# Side-chain swaps in a minibinder against a sigma-70 factor

Our target is a bacterial RNA polymerase sigma factor of the sigma-70 family.

Target sequence: MKIAQRHIETEKNEKQNRMETPSNGHNAPSDLQLWQEFKSGSENAFATIYNDNASRLYSYGIKLVHDQDLVKDTIQDLFVELWNTKQRLGEVKSIKSYLYKSIRRALISKASNKRNRLGFFYHLERFEETVPSQEIHLIEKQRFDEERKKLKKALGKLNPKQQEVIHLKFYSRLSYEEIAEVMSLDKKKTYNLVAYTLKLLRQYLSLSVLAFLL

Starting minibinder: SKKEMIEKAKKAAEELIKLLGEIDPEAQAQASEMFEDALSDADDFDDDEEFELLAETLLSILIIFVFAAD

Folding the sequences together gives this model.
Amino acid sequence: MKIAQRHIETEKNEKQNRMETPSNGHNAPSDLQLWQEFKSGSENAFATIYNDNASRLYSYGIKLVHDQDLVKDTIQDLFVELWNTKQRLGEVKSIKSYLYKSIRRALISKASNKRNRLGFFYHLERFEETVPSQEIHLIEKQRFDEERKKLKKALGKLNPKQQEVIHLKFYSRLSYEEIAEVMSLDKKKTYNLVAYTLKLLRQYLSLSVLAFLL
Amino acid sequence: SKKEMIEKAKKAAEELIKLLGEIDPEAQAQASEMFEDALSDADDFDDDEEFELLAETLLSILIIFVFAAD
Repeated sequence: MKIAQRHIETEKNEKQNRMETPSNGHNAPSDLQLWQEFKSGSENAFATIYNDNASRLYSYGIKLVHDQDLVKDTIQDLFVELWNTKQRLGEVKSIKSYLYKSIRRALISKASNKRNRLGFFYHLERFEETVPSQEIHLIEKQRFDEERKKLKKALGKLNPKQQEVIHLKFYSRLSYEEIAEVMSLDKKKTYNLVAYTLKLLRQYLSLSVLAFLL
Repeated sequence: SKKEMIEKAKKAAEELIKLLGEIDPEAQAQASEMFEDALSDADDFDDDEEFELLAETLLSILIIFVFAAD
């Protein structure tokens, strides 16, 4: 019977919506206050919004359209417009939802090239080695190296919509409700898309994650 | 036994979460919250249900780890 699985998804979604915090490590009232300060003309609030989101917005945009200059220009245009129209903007429930929805719409609109420029790609060669510290790289690399390689290959087998939802959920750290708004899906379809994608990833890994970790 | 696999899955999750703290404290908090939620949800589960939840939770934590290490 699937009753227990439905209970898990329902409880997980409720807890996740309440427990997902912005990069500042706080709850939803922090977004409301930050947005109000920004609308009132606070440069510090604006800088915080930018610094919390710009890098991840860039990573998301690059996966979506594969054009560095277009993504950079679009993010710059987004934040310039945000500042210039701040007094006219409505209230937002989630700053992340607003920014990701805005960048997604702008990039899709600007990418009119027929040469397959739309679509969410996750390529193995996009894993560059410039990030980990030497100490972490030396000590922990071998413990999970095969699991990481297998997972990267499995991520590459997902279709573009599945790759997008996994990126938004786990890299961009959006809640299910925020993802639903960004991708114009209802909340239940969003939950099901993530759950199905995780199920596919487990199948592609052939349970090797558990075997290597145990 | 299924109970042995459950305990090993818990240890693996704890180890990944500890490693995340050395790379990305925010990713660690995300993964830790997912793990604690899974433990709480499993209180009513039989061993098969608990193992399936933990396996899915481990996969989610590993995804977070891959993205954080990238």

Every structure and outcome here is a model's prediction, plausible but untested by experiment.

## Trial 1: A to G at position 27, I to Y at position 64

We begin with A to G at position 27 and I to Y at position 64, and the pair scores below the starting design. Binder position 27 only grazes target R173 either way. The tyrosine keeps isoleucine's contact with target F170 and adds R173, but the binder shifts, losing contacts at target F144 and L151. Extra bulk could be responsible, or glycine could be loosening the helix. The starting design remains the current lead.

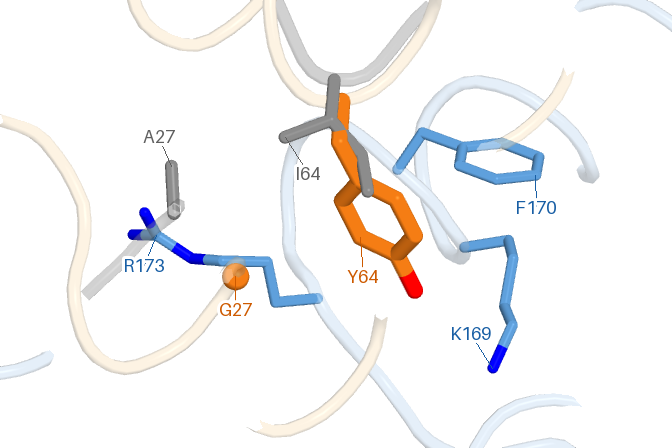
Binder Y64 and G27 near target F170 and R173, with old side chains gray, new ones orange and target residues blue. Throughout, dashed lines are the polar contacts of just the one model drawn; the discussion ignores those that don't recur across predictions.

## Trial 2: E to G at position 52, E to D at position 56

Swapping E to G at position 52 and E to D at position 56 is predicted to diminish binding. Glycine gives up a salt bridge to target R202. The shorter aspartate picks up that arginine but leaves target L198, and the binder moves. Apparently, relocating the bridge does not cover the losses.

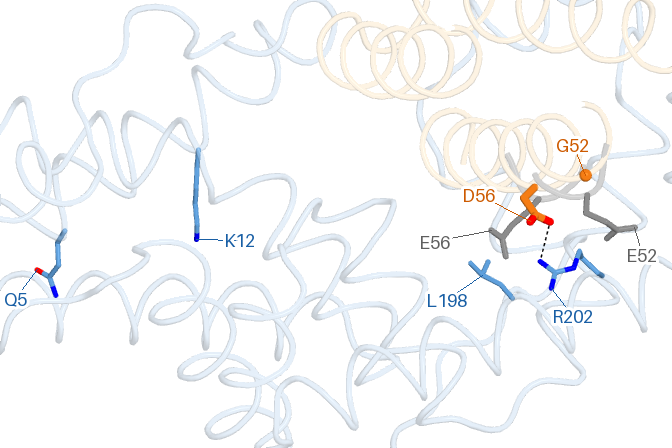
The swaps to G52 and D56, with target L198 and R202.

## Trial 3: D to H at position 41, S to Y at position 60

With D to H at position 41 and S to Y at position 60, the prediction is about level. Histidine removes both a like-charge encounter with target E11 and a salt bridge to target K15. Tyrosine lies against target F170, as serine does, and also reaches L198. Other salt bridges rearrange as the binder shifts, so gains and losses may cancel. We keep neither swap.

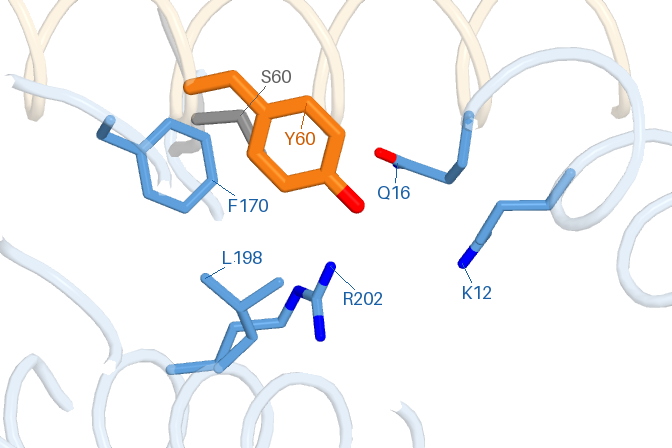
S to Y at position 60, beside target F170 and L198.

## Trial 4: Q to Y at position 30

Q to Y at position 30 is predicted to boost binding. Glutamine rests against target R173, and tyrosine preserves that contact while adding a hydrogen bond to the backbone of target K169. A flat ring can lie along an arginine while holding out its hydroxyl, which plausibly explains the gain. This becomes the current lead.

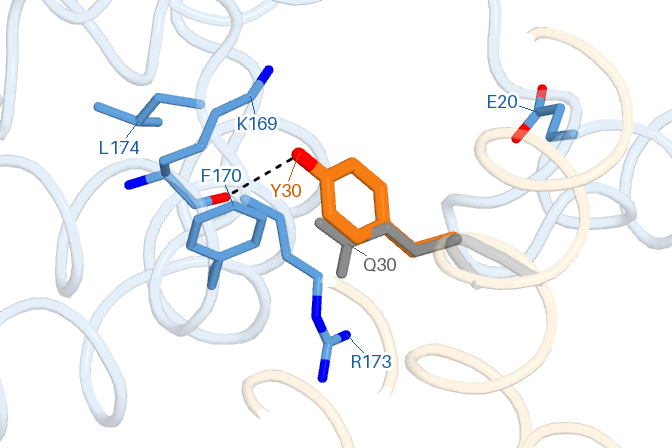
Q to Y at position 30, with target K169, F170 and R173.

## Trial 5: S to F at position 60, D to Y at position 70

Now take S to F at position 60 and D to Y at position 70: this design comes out far behind in the prediction. Phenylalanine adds target L198 to serine's contact with F170. Tyrosine settles on target F127, whereas aspartate only skims K152. But the binder shifts, its Y30 loses the backbone hydrogen bond, and its M34 leaves target F170. Accommodating the rings may cost more than they offer, though we cannot blame either alone.

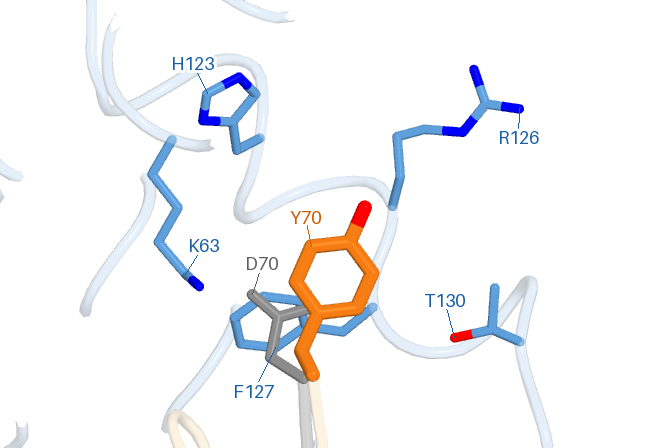
D to Y at position 70 near target K63 and F127, with the old binder overlaid on the new pose.

## Trial 6: Y to D at position 30

With Y to D at position 30, the binder is predicted to bind more weakly. Aspartate still touches target R173, but the hydrogen bond to target K169 disappears, and the repositioned binder loses packing at target F170 and L198. A negative charge near arginine seems a poor substitute for tyrosine's reach, so we keep Y30.

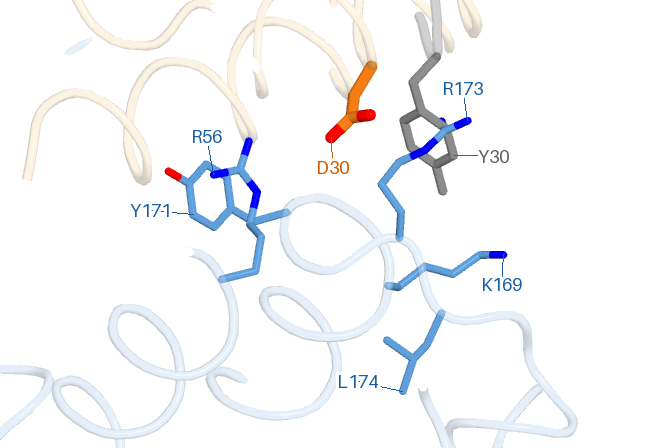
Y to D at position 30, beside target K169 and R173.

## Trial 7: A to S at position 27

A to S at position 27 scores about the same as the current lead. Where alanine just brushes target R173, serine donates or accepts a hydrogen bond with it. That bond may merely replace one to water, and alanine stays.

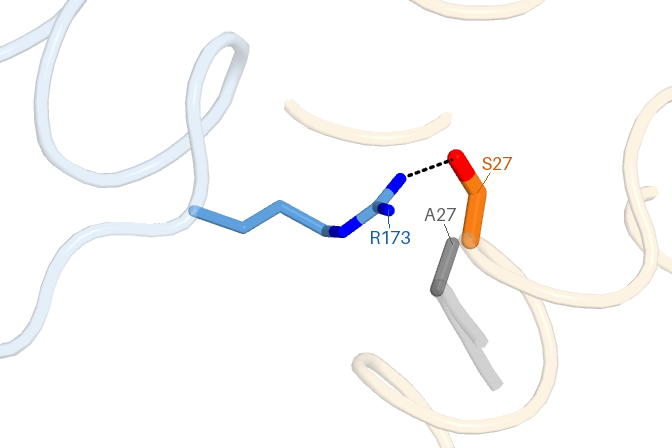
A to S at position 27, next to target R173.

## Trial 8: L to Y at position 16

L to Y at position 16 leaves predicted binding essentially unchanged. Both side chains lean on target F144, while a few contacts elsewhere drop away, including binder L62 against target L151. There seems to be room for a ring but no reward, so we retain leucine.

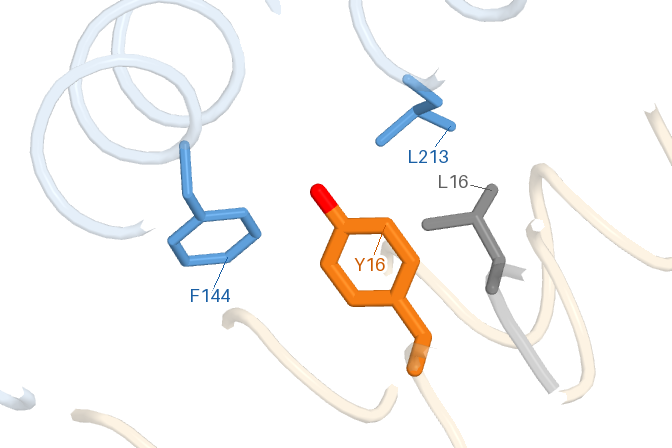
L to Y at position 16, with target F144 and L213.

## Trial 9: E to R at position 52

Swapping E to R at position 52 scores below the current lead. Glutamate pairs with target R202, whereas arginine finds no lasting partner. The likely cost is exchanging an attraction for a positive charge near another positive charge. That fits trial 2, which also removes this glutamate.

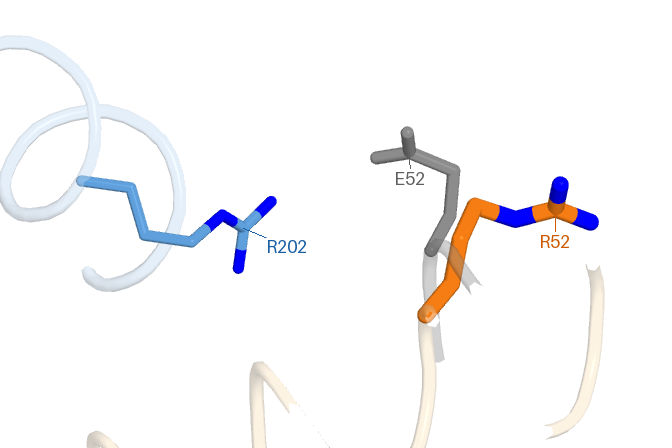
E to R at position 52, near target R202.

## Trial 10: E to K at position 33, M to I at position 34

Together, E to K at position 33 and M to I at position 34 come out ahead in the prediction. Binder position 33 has no stable target contact before or after, and isoleucine touches target F170 less than methionine does. The contacts do not explain this gain. Both swaps pass into the current lead.

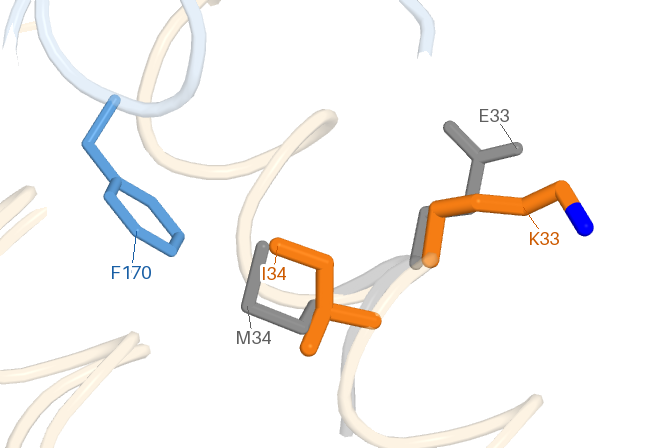
The swaps to K33 and I34, with target F170.

## Trial 11: F to L at position 67

F to L at position 67 makes little difference to the prediction. Phenylalanine sits among target Y122, L155, I166, F170 and Y171. The smaller leucine holds on to the aromatic residues but no longer reaches L155 or I166, suggesting that this pocket need not be completely filled. The current lead is unchanged.

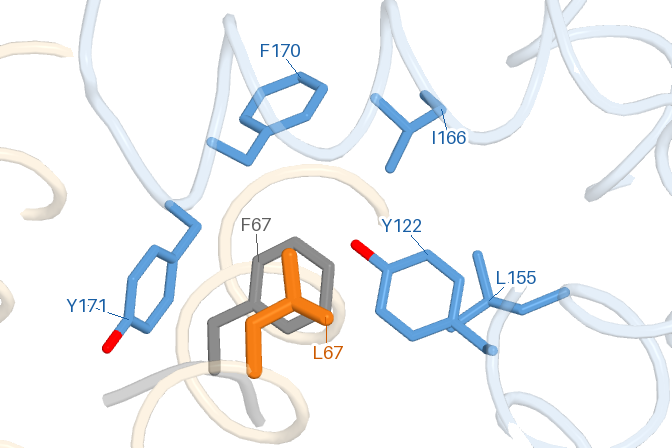
F to L at position 67, among target Y122, L155, I166, F170 and Y171.

## Trial 12: P to A at position 25, A to M at position 27

P to A at position 25 with A to M at position 27 scores roughly level with the current lead. Binder position 25 stays clear of the target. Methionine extends beyond alanine to lie against target Y171 and R173, but binder D24 loses its salt bridge to that arginine, perhaps offsetting the new packing. Neither swap carries forward.

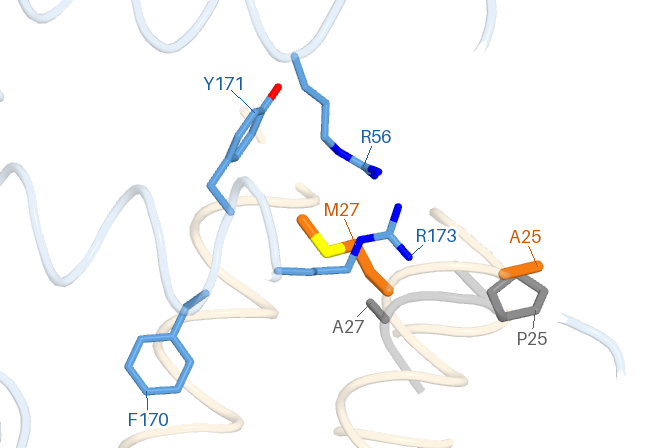
The swaps to A25 and M27, with target R56, Y171 and R173.

## Trial 13: E to D at position 26, S to G at position 60

Predicted binding holds steady with E to D at position 26 and S to G at position 60. Aspartate forfeits glutamate's salt bridges to target R56 and R173, and glycine loses most of serine's contact with target F170. These interactions seem less important than they look. We stay with the current lead.

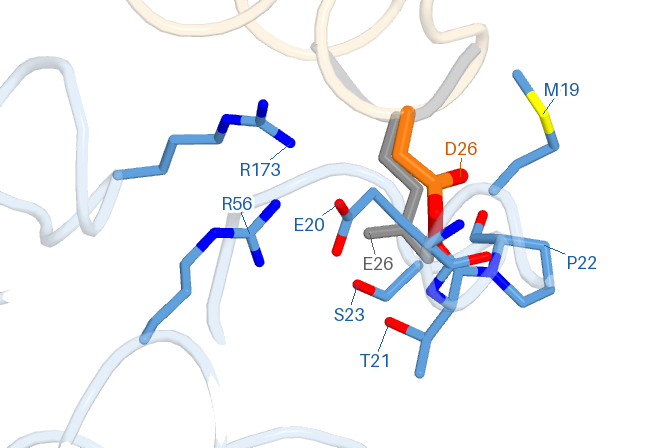
E to D at position 26, near target R56 and R173.

## Trial 14: A to L at position 27, F to L at position 67

Combine A to L at position 27 with F to L at position 67, and the design is predicted to bind more tightly. Where alanine hardly reaches target R173, binder L27 nestles against target R56, Y171 and R173. Binder L67 keeps its aromatic neighbors. The pose adjusts, and binder D24 switches its salt bridge from target R173 to R56.

Since L67 alone is neutral in trial 11, the gain probably comes from L27 or from the pairing. Leucine's branched shape may fit against the arginine stems better than methionine does. Both swaps enter the current lead.

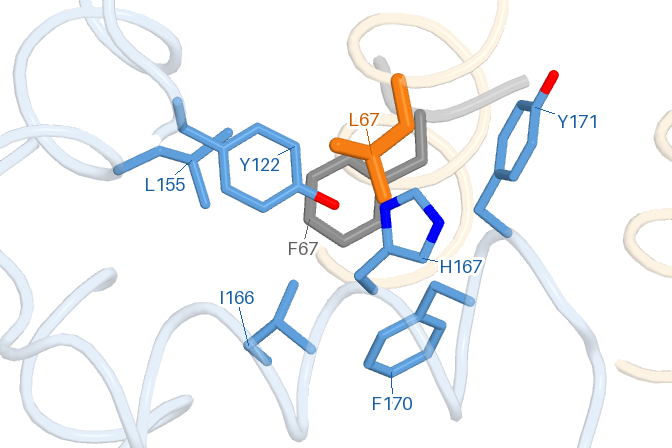
F to L at position 67, with target Y122, F170 and Y171.

## Trial 15: F to E at position 65

F to E at position 65 comes out about even in the prediction. Glutamate lies along target R148, as phenylalanine does, and adds a salt bridge to it. Charge pairing may simply compensate for the lost ring surface. We keep phenylalanine.

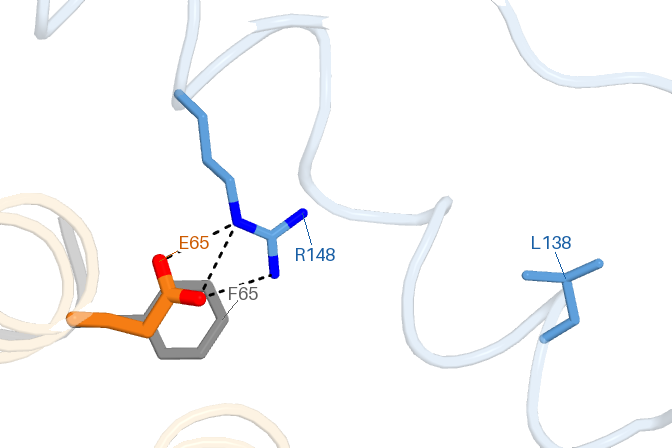
F to E at position 65, beside target L138 and R148.

## Trial 16: D to M at position 41

D to M at position 41 has no appreciable effect on predicted binding. Neither side chain engages the target consistently in this pose, which is probably why removing the charge matters so little. Aspartate stays.

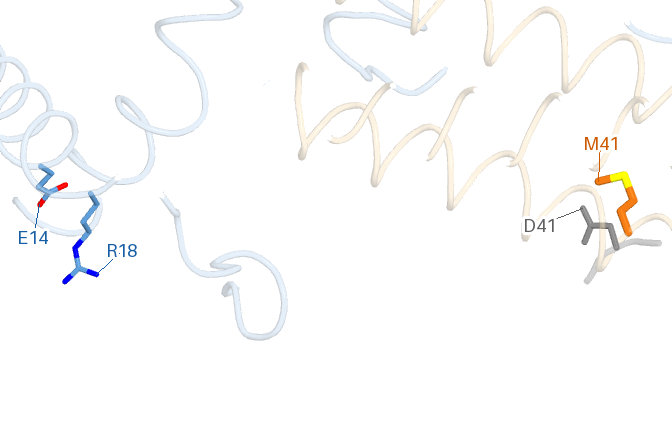
D to M at position 41, with target E14 and R18.

## Trial 17: E to N at position 22, E to P at position 26

E to N at position 22 plus E to P at position 26 scores on a par with the current lead. Binder position 22 has no regular partner either way, and proline gives up the salt bridges to target R56 and R173. As in trial 13, those bridges appear dispensable. Neither swap is adopted.

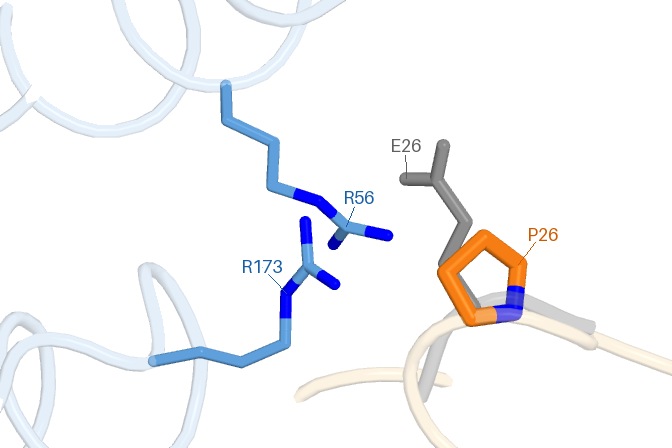
E to P at position 26, near target R56 and R173.

## Trial 18: K to R at position 33

K to R at position 33 leaves the prediction much where it is. Arginine reaches target S23, while lysine has no persistent contact. The charge is conserved and the added touch seems peripheral, so lysine remains.

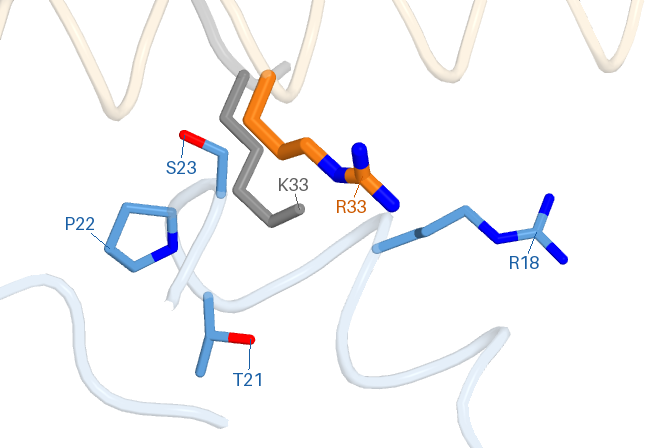
K to R at position 33, near target P22 and S23.

## The resulting design and what this target wants

Our best design is the one from trial 14, which scores far above the start and has a confidently predicted interface. It carries A to L at position 27, Q to Y at position 30, E to K at position 33, M to I at position 34 and F to L at position 67.

Final sequence: SKKEMIEKAKKAAEELIKLLGEIDPELQAYASKIFEDALSDADDFDDDEEFELLAETLLSILIIFVLAAD

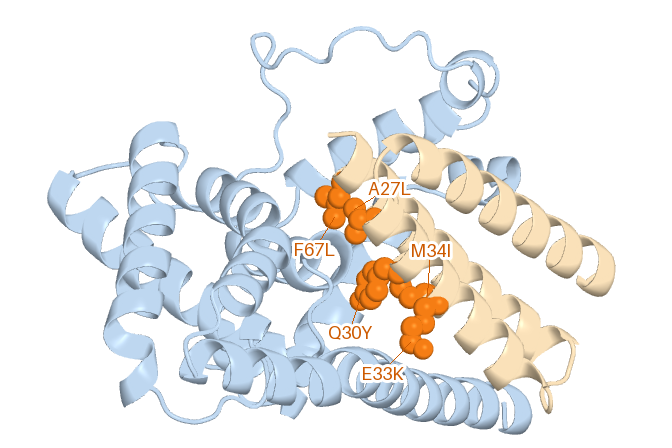
The final complex, with the target pale blue, the binder pale orange and side chains that differ from the start as orange spheres.

So what do the predictions favor? The modelled core is hydrophobic. The binder's third helix lays L59, L62, I63, I64, V66 and L67 across a target surface that includes L151, F170, Y171 and L198, while binder L16 and L19 cover target F144. Most of these positions go unvaried, but position 67 accepts leucine or phenylalanine, and position 16 accepts leucine or tyrosine.

Beside that core, the clearest preference is tyrosine at binder position 30, lying against target R173 and hydrogen bonding to the backbone of target K169. Leucine is favored at binder position 27, at least alongside L67, where serine and methionine in their own trials bring no gain. Binder K33 and I34 are favored as a pair, for reasons that remain unclear.

Keep glutamate at binder position 52, near target R202. Its charge may matter more than a fixed salt bridge, since that bridge is lost without a net penalty in trial 3 and is not among the final contacts. Binder positions 26, 41 and 65 appear tolerant of quite different side chains.

The predictions argue against aspartate at binder position 30 and arginine at 52. They also disfavor G27 with Y64, G52 with D56, and especially F60 with Y70. Above all, they favor adding contacts that leave the existing packing and the hydrogen bond from binder Y30 intact.